An arginine sits among small, greasy residues on one helix of this target, offering a positive charge where its neighbors offer only nonpolar surface. A binder has to satisfy both. The target is a nucleotidyltransferase domain-containing protein from Salinispora, and the binder is a 64-residue minibinder with three helices. All structures and binding outcomes here are computed predictions; none has been measured.

Target sequence: MKLAPIRRCLQEHLGTAVSAAFVYGSVATGRDGPGSDLDCFVLTRWDLDRPQRRRAQAGFAALQRALGFTPDCDYPVELFSTHACRAILEGSALAAIIARASTCGIAPHTAQSDETEVLRSLLDQRLVVTHSSCLDQLTEQARALVRRTAHDPSALLRALGLDRAPQARI

Starting binder sequence: MVTREELRIVLRELFYDASSEDFEDVLEEVMADFGVTLESRIDQDRALEIILEMRKRLKELASQ

Modelled complex:
């Protein structure tokens, strides 16, 4: 897997906002086939505005096509700020808001949640494109979460704020 | 208290069935109308108000 095109894409569209980035999923494990997308996860130092997010998404879609992949039409790249990832892994503030919404009949689809995607991507076998100490810290936070919930699948769902939805694929 | 991006994550999950274009368009409109910037901190009551407004606008858009 050649990482230089990915680094150029990050520099061109996100520049110094990039804290860390990695490839995960089928490409990182060598299990990619015809029609695979390129699963890339980017940690940003700060929250991005919509023009920056849109530009990065368009840039990654173009990158995937240039490399022979089929980009996801919704979100060609996973973009999260470091503090948003920490909030997901801590779960409590987001869980409280989700619980309030459910009293009004609005519930998430937990099997496809960003919370589970962040957790899986941090723990998956990966190819690091851009490293930072923030990536190491988040990776260890994710590992610690899994260790302390290993004896009870419901405990993991509660820690992520997803304990209302037994359909989650964790 | 949550940031705009943290709330956006929750909103995306709550409105998972909206297309990315519709979601992002409505999100920008609602955030602007509520005066939420990248620097804002949003309490749970305000977050719920935003969630309910998001639902209203996404339902209206889906009915067109």
């Amino acid at each position: 897997m050649k990482l230089a095109p990915i680094r150029r894409c990050l520099q061109e569209h996100l520049g110094t906002a990039v804290s860390a980035a990695f490839v995960y999923g089928s490409v990182a494990t060598g299990r990619d086939g015809p029609g695979s997308d390129l699963d890339c996860f980017v940690l940003t130092r700060w929250d991005l505005d919509r023009p920056q997010r849109r530009r990065a998404q368009a840039g990654f879609a173009a990158l995937q096509r240039a490399l022979g992949f089929t980009p996801d039409c919704d979100y060609p790249v996973e973009l999260f700020s470091t503090h948003a990832c920490r909030a997901i892994l801590e779960g409590s503030a987001l869980a409280a808001i989700i619980a309030r919404a459910s009293t009004c009949g609005i519930a998430p689809h937990t099997a496809q949640s960003d919370e589970t995607e962040v957790l899986r991507s941090l723990l998956d076998q990966r190819l690091v494109v851009t490293h930072s100490s923030c990536l190491d810290q988040l990776t260890e936070q994710a590992r610690a979460l899994v260790r302390r919930t290993a004896h009870d699948p419901s405990a993991l769902l509660r820690a992520l704020g997803l304990d209302r939805a037994p359909q989650a694929r964790i | 208290m949550v940031t705009r991006e943290e709330l956006r994550i929750v909103l995306r999950e709550l409105f998972y069935d909206a297309s990315s274009e519709d979601f992002e368009d409505v999100l920008e409109e609602v955030m602007a109308d509520f005066g939420v910037t990248l620097e804002s901190r949003i309490d749970q009551d305000r977050a719920l108000e935003i969630i309910l407004e998001m639902r209203k606008r996404l339902k209206e858009l889906a009915s067109q």

The arginine is the target's R100. In the starting model, the binder's D45 forms a salt bridge with it, while A47 and I51 rest against the target's I97 and A101 nearby. Binder helix 1 lies along a second nonpolar stretch that includes the target's F80, I88 and L94. Each step below mutates the parent sequence, which is the starting binder until a mutation is carried forward.

## Step 1: positions 13 and 47

Is predicted binding lower or higher after two mutations together, E to D at position 13 and A to L at position 47?

Result: Lower, by prediction, so the parent sequence stays. In the parent, helix 1's E13 touches the target's P108 and S113 and hydrogen-bonds to the backbone of D114, but it also sits near the like charge of E115. Helix 3's A47 rests against I97. The model finds no reliable placement for either new residue, so the contacts cannot say which mutation does the harm.

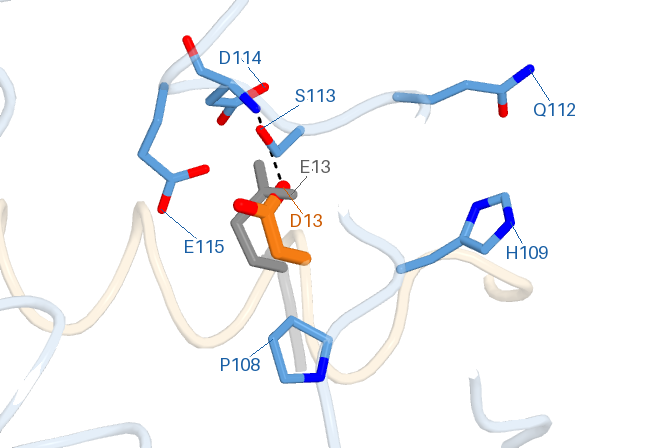
E to D at position 13, with the old side chain in gray, the new one in orange and the target's P108, H109, Q112, S113, D114 and E115 in blue. These views use one predicted model apiece and draw its polar contacts as dashes; the discussion ignores those that don't recur across predictions.

## Step 2: position 27

After L to H at position 27, how well is this binder expected to bind?

Result: Probably about as well as before, and the parent sequence is kept. L27, on helix 2, has no lasting contact with the target. H27 only grazes the target's R53. A side chain at the margin of the interface plausibly has little to gain or lose.

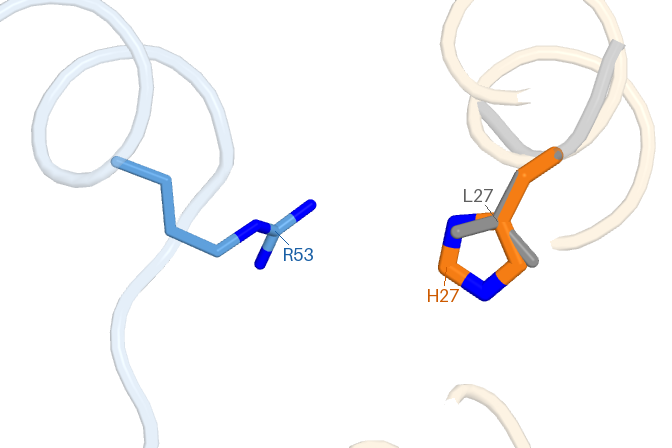
L to H at position 27, beside the target's R53.

## Step 3: position 13

Does the model predict tighter or looser binding after E to F at position 13?

Result: Neither, really; the prediction is level and the parent sequence stands. F13 lies against the target's I98, P108, T110 and S113, but the hydrogen bond from E13 to the backbone of D114 is gone. The neighboring L14 also loses its contact with A107. New nonpolar contact may simply offset the lost polar one.

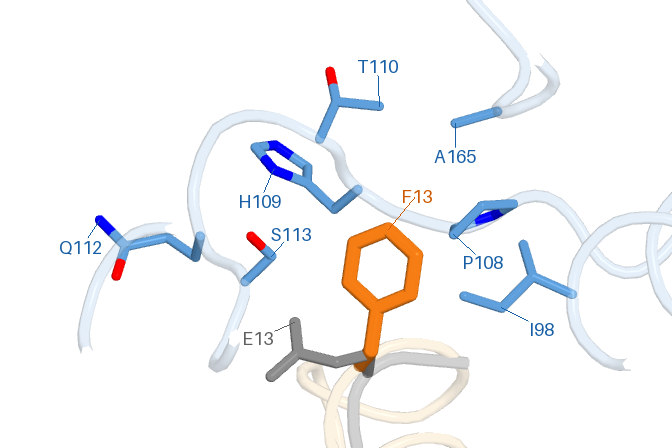
E to F at position 13, with the target's I98, P108, H109, T110, Q112, S113 and A165.

## Step 4: positions 4 and 52

Are R to K at position 4 and L to G at position 52, made together, likely to strengthen binding?

Result: No, the pair is predicted to weaken it greatly, and the parent sequence remains. R4, at the start of helix 1, has no lasting target contact; L52, on helix 3, rests against the target's C104. Neither replacement gets a reliable placement. Glycine removes a nonpolar side chain from the interface, which may matter, but the two mutations are not tested apart.

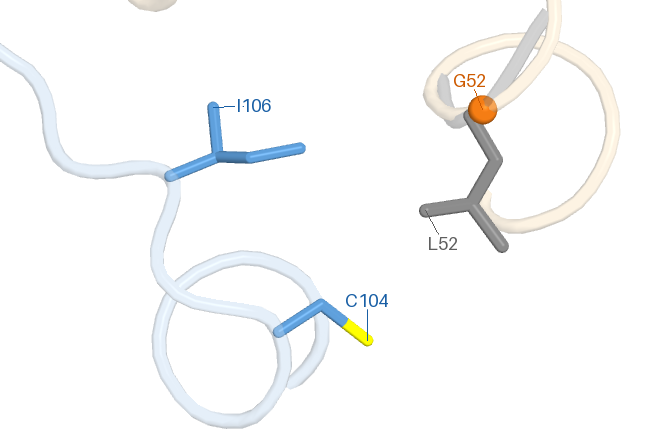
L to G at position 52, laid onto the earlier design's pose, with the target's C104 and I106.

## Step 5: position 13

In which direction does E to R at position 13 push predicted binding?

Result: Upward, by a large predicted margin, and R13 is carried forward into the parent sequence. Where E13 sat near the like charge of the target's E115, R13 forms a salt bridge with it. The new side chain also hydrogen-bonds to the backbone of H109 and G161, and touches I98, P108, S113 and L162. A long polar side chain without a negative charge seems to suit this spot; F13 also removed the negative charge, but brought no polar group.

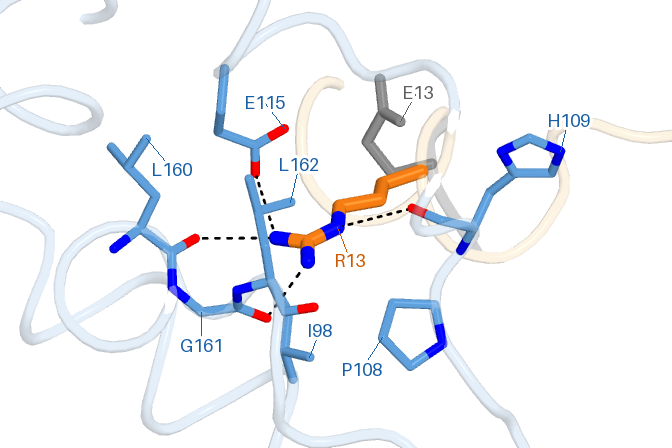
E to R at position 13, with the target's I98, P108, H109, E115, L160, G161 and L162.

## Step 6: position 14

How does the L to E variant at position 14 stack up against the parent sequence on predicted binding?

Result: Far behind it, according to the model, so L14 stays. This helix 1 leucine rests against the target's A101, I106 and P108, a nonpolar patch. E14 has no reliable placement. The likely problem is a negative charge put where the target offers mostly nonpolar surface.

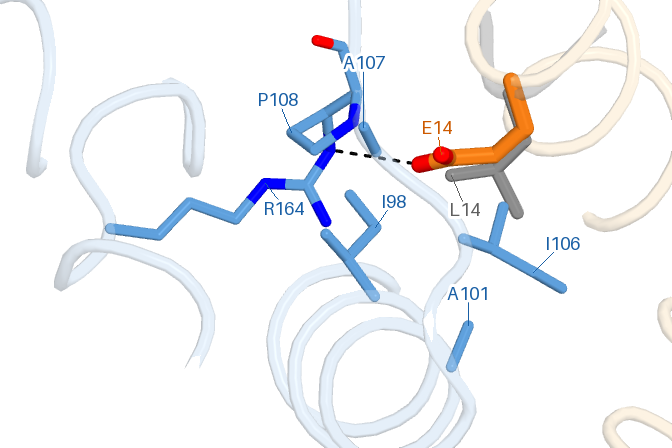
L to E at position 14, with the target's I98, A101, I106, A107, P108 and R164.

## Step 7: position 16

Is predicted binding lower or higher after Y to W at position 16?

Result: Neither; it is essentially the same in the model, and Y16 stays in the parent sequence. Y16 sits in the loop after helix 1, touching the target's H109 and Q112 and hydrogen-bonding to Q112. W16 keeps all of that and adds contact with S113. One large aromatic side chain replaces another, so a small effect is plausible.

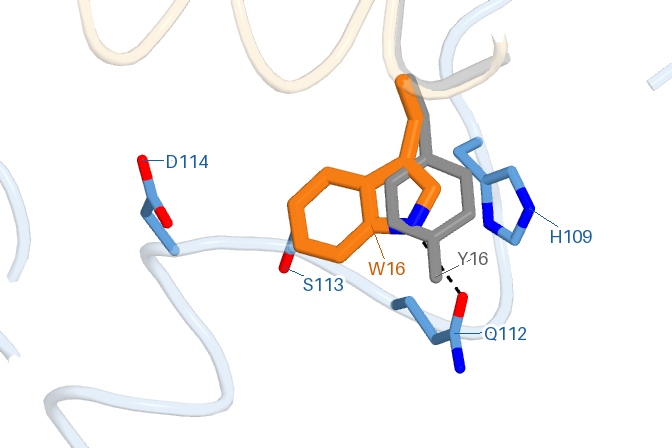
Y to W at position 16, with the target's H109, Q112, S113 and D114.

## Step 8: position 12

After R to Y at position 12, how well is the binder expected to bind?

Result: Probably about as well as before; the parent sequence does not change. R12, on helix 1, touches the target's Y75 and forms a salt bridge with D114. Y12 keeps only the contact with Y75. Elsewhere, the binder's E21 loses salt bridges with the target's R50 and R54, while D17 gains a hydrogen bond to H109. The contacts alone do not explain why so many lost charge pairs cost so little.

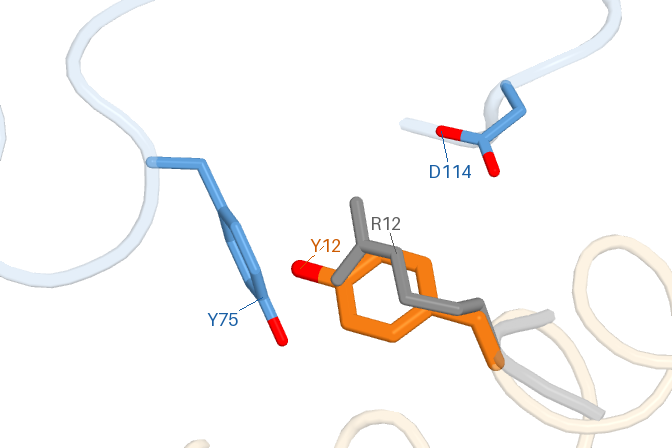
R to Y at position 12, with the target's Y75 and D114.

## Step 9: positions 28 and 44

Does the model predict tighter or looser binding after E to D at position 28 and Q to E at position 44, made together?

Result: Tighter, by prediction, and both mutations join the parent sequence. On helix 2, E28 merely rests against the target's R50, whereas D28 forms a salt bridge with it. On helix 3, Q44 grazes A96, I97 and R100, whereas E44 settles against A96 and R100 and forms a salt bridge with R100. Negative side chains facing target arginines fit the gain, though the share of each mutation is unknown.

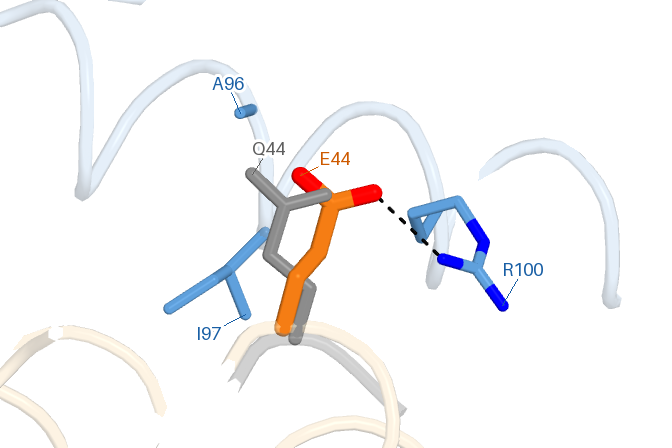
Q to E at position 44, with the target's A96, I97 and R100.

## Step 10: positions 14 and 15

Are L to H at position 14 and F to W at position 15, made together, likely to strengthen binding?

Result: No, they are predicted to weaken it greatly, and the parent sequence is kept. H14 leaves the nonpolar patch that L14 covered and lies against the target's Q112 and S113 instead. W15 touches more than F15 did, reaching I98, A101, A107 and P108 as well as I106. More contact at position 15 does not rescue the pair. Loss of the nonpolar leucine is a reasonable suspect, but this step cannot isolate it.

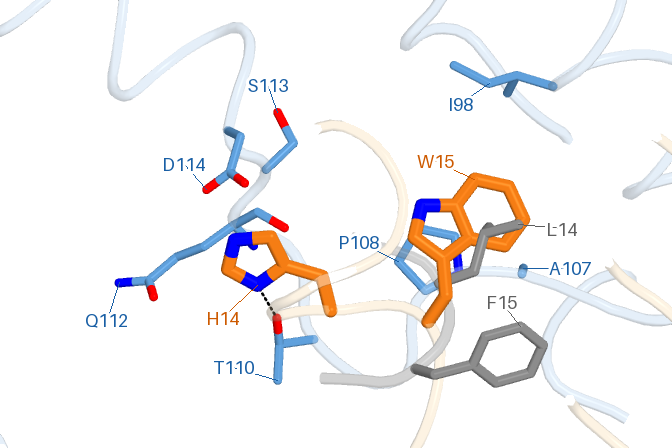
L to H at position 14 and F to W at position 15, with the old binder laid onto the new pose and the target's I98, A107, P108, T110, Q112, S113 and D114.

## Step 11: position 8

In which direction does R to E at position 8 push predicted binding?

Result: Nowhere; the prediction stays put, and so does the parent sequence. R8, on helix 1, sits near the like charge of the target's R53. E8 removes that repulsion but only grazes R50. Meanwhile the binder's R4 moves close to R50, and D25 loses its salt bridge there. Relief in one place may be offset by loss in another.

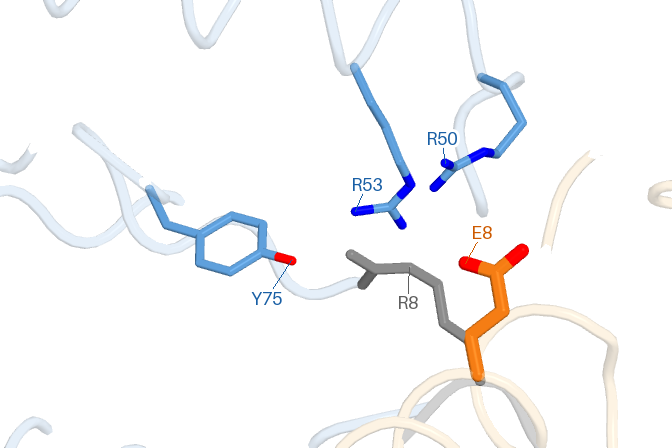
R to E at position 8, with the target's R50, R53 and Y75.

## Step 12: position 13

How does the R to Q variant at position 13 stack up against the parent sequence on predicted binding?

Result: Roughly level, the model suggests, and R13 is retained. Q13 touches only the target's P108 and L162, without the salt bridge to E115 or the hydrogen bonds to H109 and G161. Nearby, Y16 gains contact with T110 and Q112. Because glutamine is also polar and carries no negative charge, the salt bridge may not be essential to the advantage of R13 over E13.

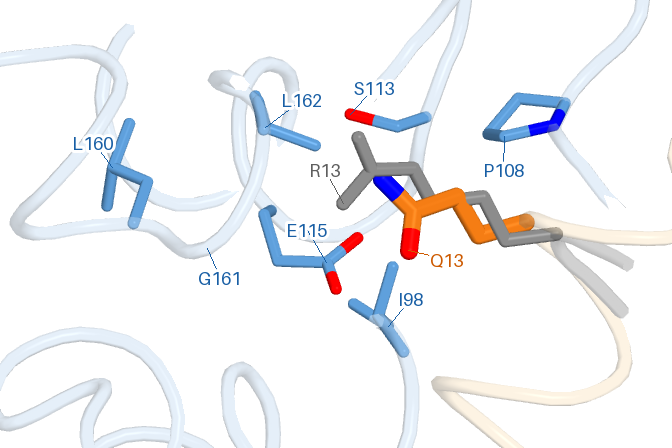
R to Q at position 13, with the target's I98, P108, S113, E115, L160, G161 and L162.

## Step 13: positions 44 and 48

Is predicted binding lower or higher after E to Y at position 44 and L to W at position 48, made together?

Result: Much lower, by prediction, so the parent sequence stays. Both positions are on helix 3. Y44 gives up the salt bridge with the target's R100 and touches A93 and I97 instead. W48 keeps L48's contacts with R100 and C104 and adds A101. Losing a negative charge beside an arginine may contribute, but the bulkier residue at position 48 cannot be ruled out as the cause.

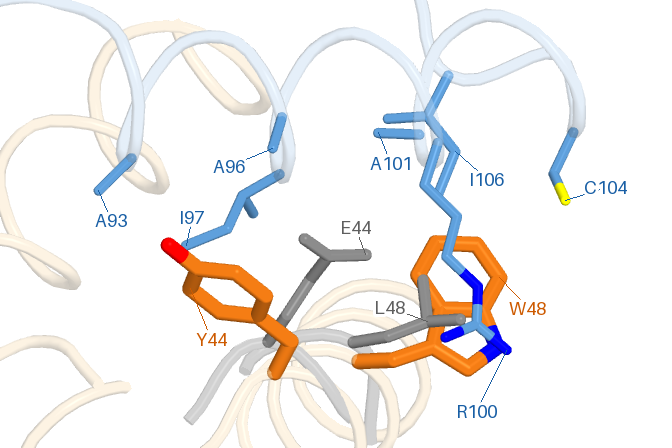
L to W at position 48 and E to Y at position 44, with the target's A93, A96, I97, R100, A101, C104 and I106.

## Step 14: positions 15 and 16

After F to N at position 15 and Y to K at position 16, made together, how well is this binder expected to bind?

Result: Probably less well than before, and the parent sequence is unchanged. F15, in the loop after helix 1, rests against the target's I106; N15 has no lasting contact. K16 still touches H109 and adds a hydrogen bond to the backbone of Q112. Swapping an aromatic side chain for a small polar one beside I106 is a plausible cost, though the pair is not separated.

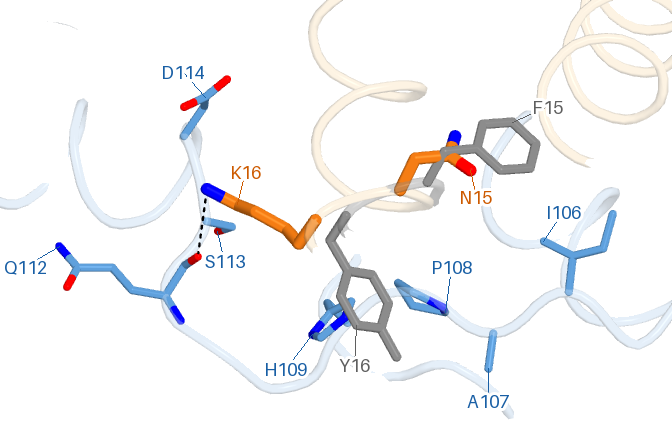
Y to K at position 16 and F to N at position 15, with the target's I106, A107, P108, H109, Q112, S113 and D114.

## Step 15: position 6

Does the model predict tighter or looser binding after E to N at position 6?

Result: Looser, by prediction, and E6 stays for now. E6, on helix 1, hydrogen-bonds to the target's H83 and rests against A84 and A87. N6 loses the hydrogen bond and only grazes H83, A84, A87 and L94. It remains polar beside mostly nonpolar residues, without the bond that might repay it.

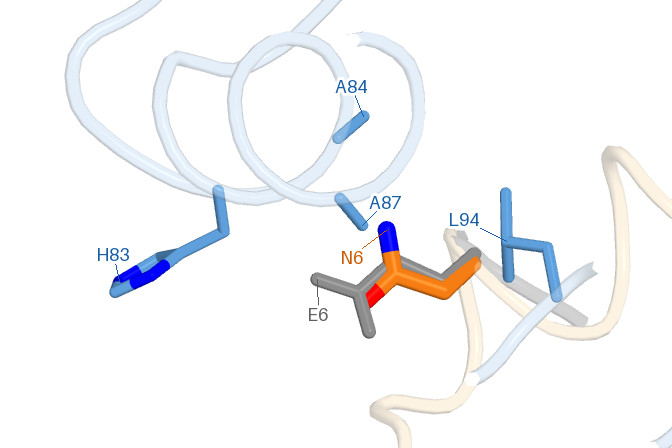
E to N at position 6, with the target's H83, A84, A87 and L94.

## Step 16: position 6

Is E to A at position 6 likely to strengthen binding?

Result: Yes, it is predicted to, and A6 is carried forward into the parent sequence. A6 also gives up the hydrogen bond to the target's H83, and it only grazes A84, A87 and L94. Nearby, the backbones of the binder's R4 and E5 gain hydrogen bonds to D47, and T3 now touches H83. A small nonpolar side chain probably suits this alanine-lined surface better than a polar one.

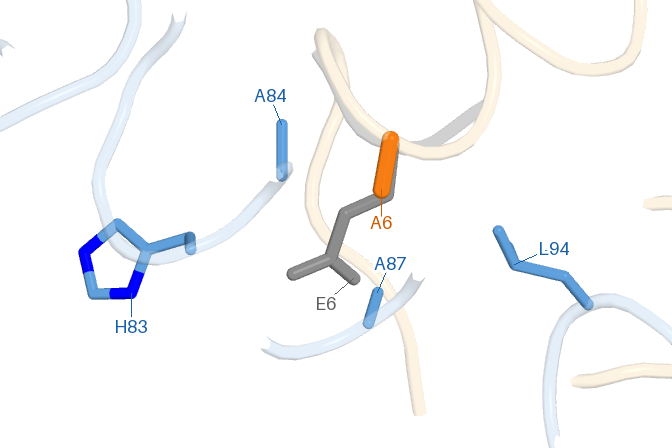
E to A at position 6, with the target's H83, A84, A87 and L94.

## Step 17: position 38

In which direction does L to G at position 38 push predicted binding?

Result: Downward, and by a large predicted margin; the parent sequence keeps L38. This leucine, in the loop before helix 3, rests against the target's D47, L48 and D49. G38 has no lasting contact. Glycine has no side chain to cover L48, which probably accounts for part of the loss.

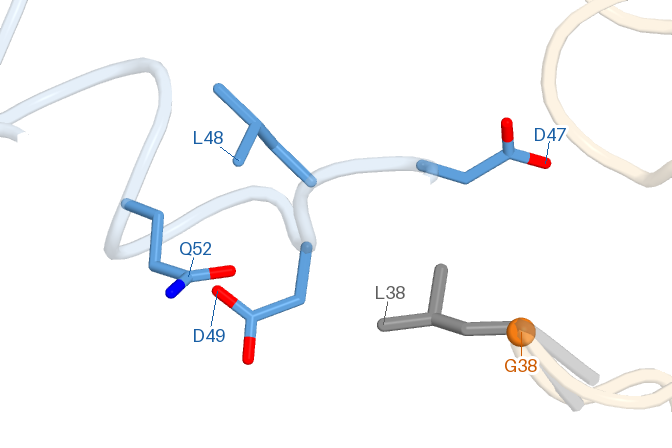
L to G at position 38, with the target's D47, L48, D49 and Q52.

## Step 18: position 45

How does the D to W variant at position 45 stack up against the parent sequence on predicted binding?

Result: Behind it, in the model's estimate, so D45 stays. This helix 3 aspartate forms a salt bridge with the target's R100. W45 still lies against R100, but has no negative charge to pair with it. That lost attraction is the likely reason.

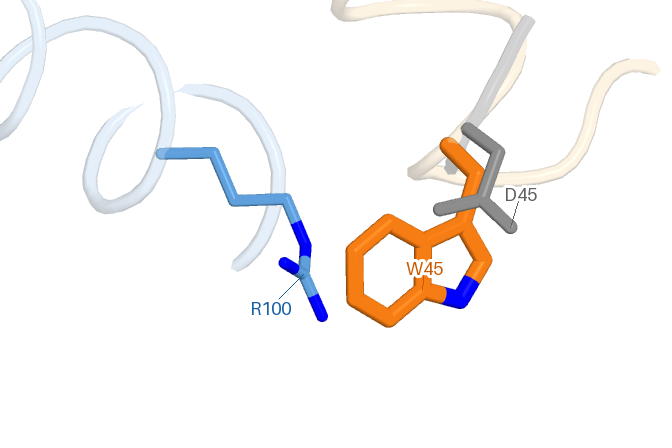
D to W at position 45, with the target's R100.

## Step 19: position 4

Is predicted binding lower or higher after R to Y at position 4?

Result: Neither; it is essentially the same by prediction, and R4 stays in the parent sequence. The contact here is a hydrogen bond from the binder's backbone to the target's D47, and Y4 keeps it. Since the side chain is not what makes that bond, a level outcome is plausible.

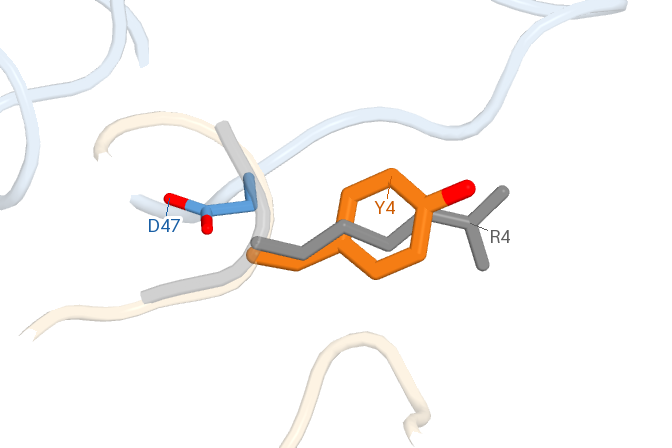
R to Y at position 4, with the target's D47.

## Where the binder ends up

The best design by prediction is the parent sequence left by step 16, carrying A6, R13, D28 and E44. It is predicted to bind far better than the starting binder.

Final binder sequence: MVTREALRIVLRRLFYDASSEDFEDVLDEVMADFGVTLESRIDEDRALEIILEMRKRLKELASQ

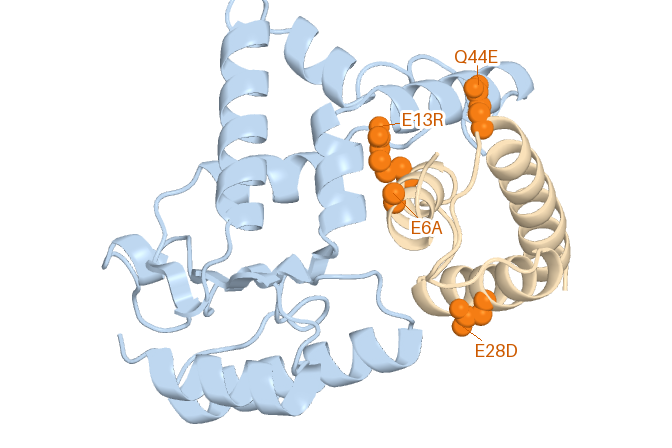
The whole final complex, with the target in pale blue, the binder in pale orange and the side chains that differ from the start as orange spheres.

## What this target wants from a binder

The predictions favor nonpolar side chains where the target is nonpolar. Leucine at position 14 covers A101, I106 and P108, and glutamate there is predicted to be very costly. Leucine at position 38 covers L48, and glycine is a poor substitute. Position 6 faces A84 and A87 and favors small, nonpolar alanine over glutamate or asparagine.

They also favor negative side chains facing the target's arginines. Aspartate at position 45 pairs with R100, and tryptophan does not replace it well. Aspartate at 28 and glutamate at 44 arrive together in a predicted improvement, so their separate worth is open. Not every charge pair is vital, since some disappear in variants predicted to bind about as well.

Near E115, position 13 favors a long polar side chain without a negative charge: arginine and glutamine come out about level, both apparently preferable to glutamate. Phenylalanine brings no clear gain over glutamate.

Positions 8, 12, 16 and 27 each tolerate the single mutation tried there, as position 4 does tyrosine, so they look like places to adjust other properties. The predictions advise against polar groups on the nonpolar patches, and against giving up a negative charge beside R100. The paired losses involving positions 15, 47, 48 and 52 call for caution, but do not show which mutation is to blame.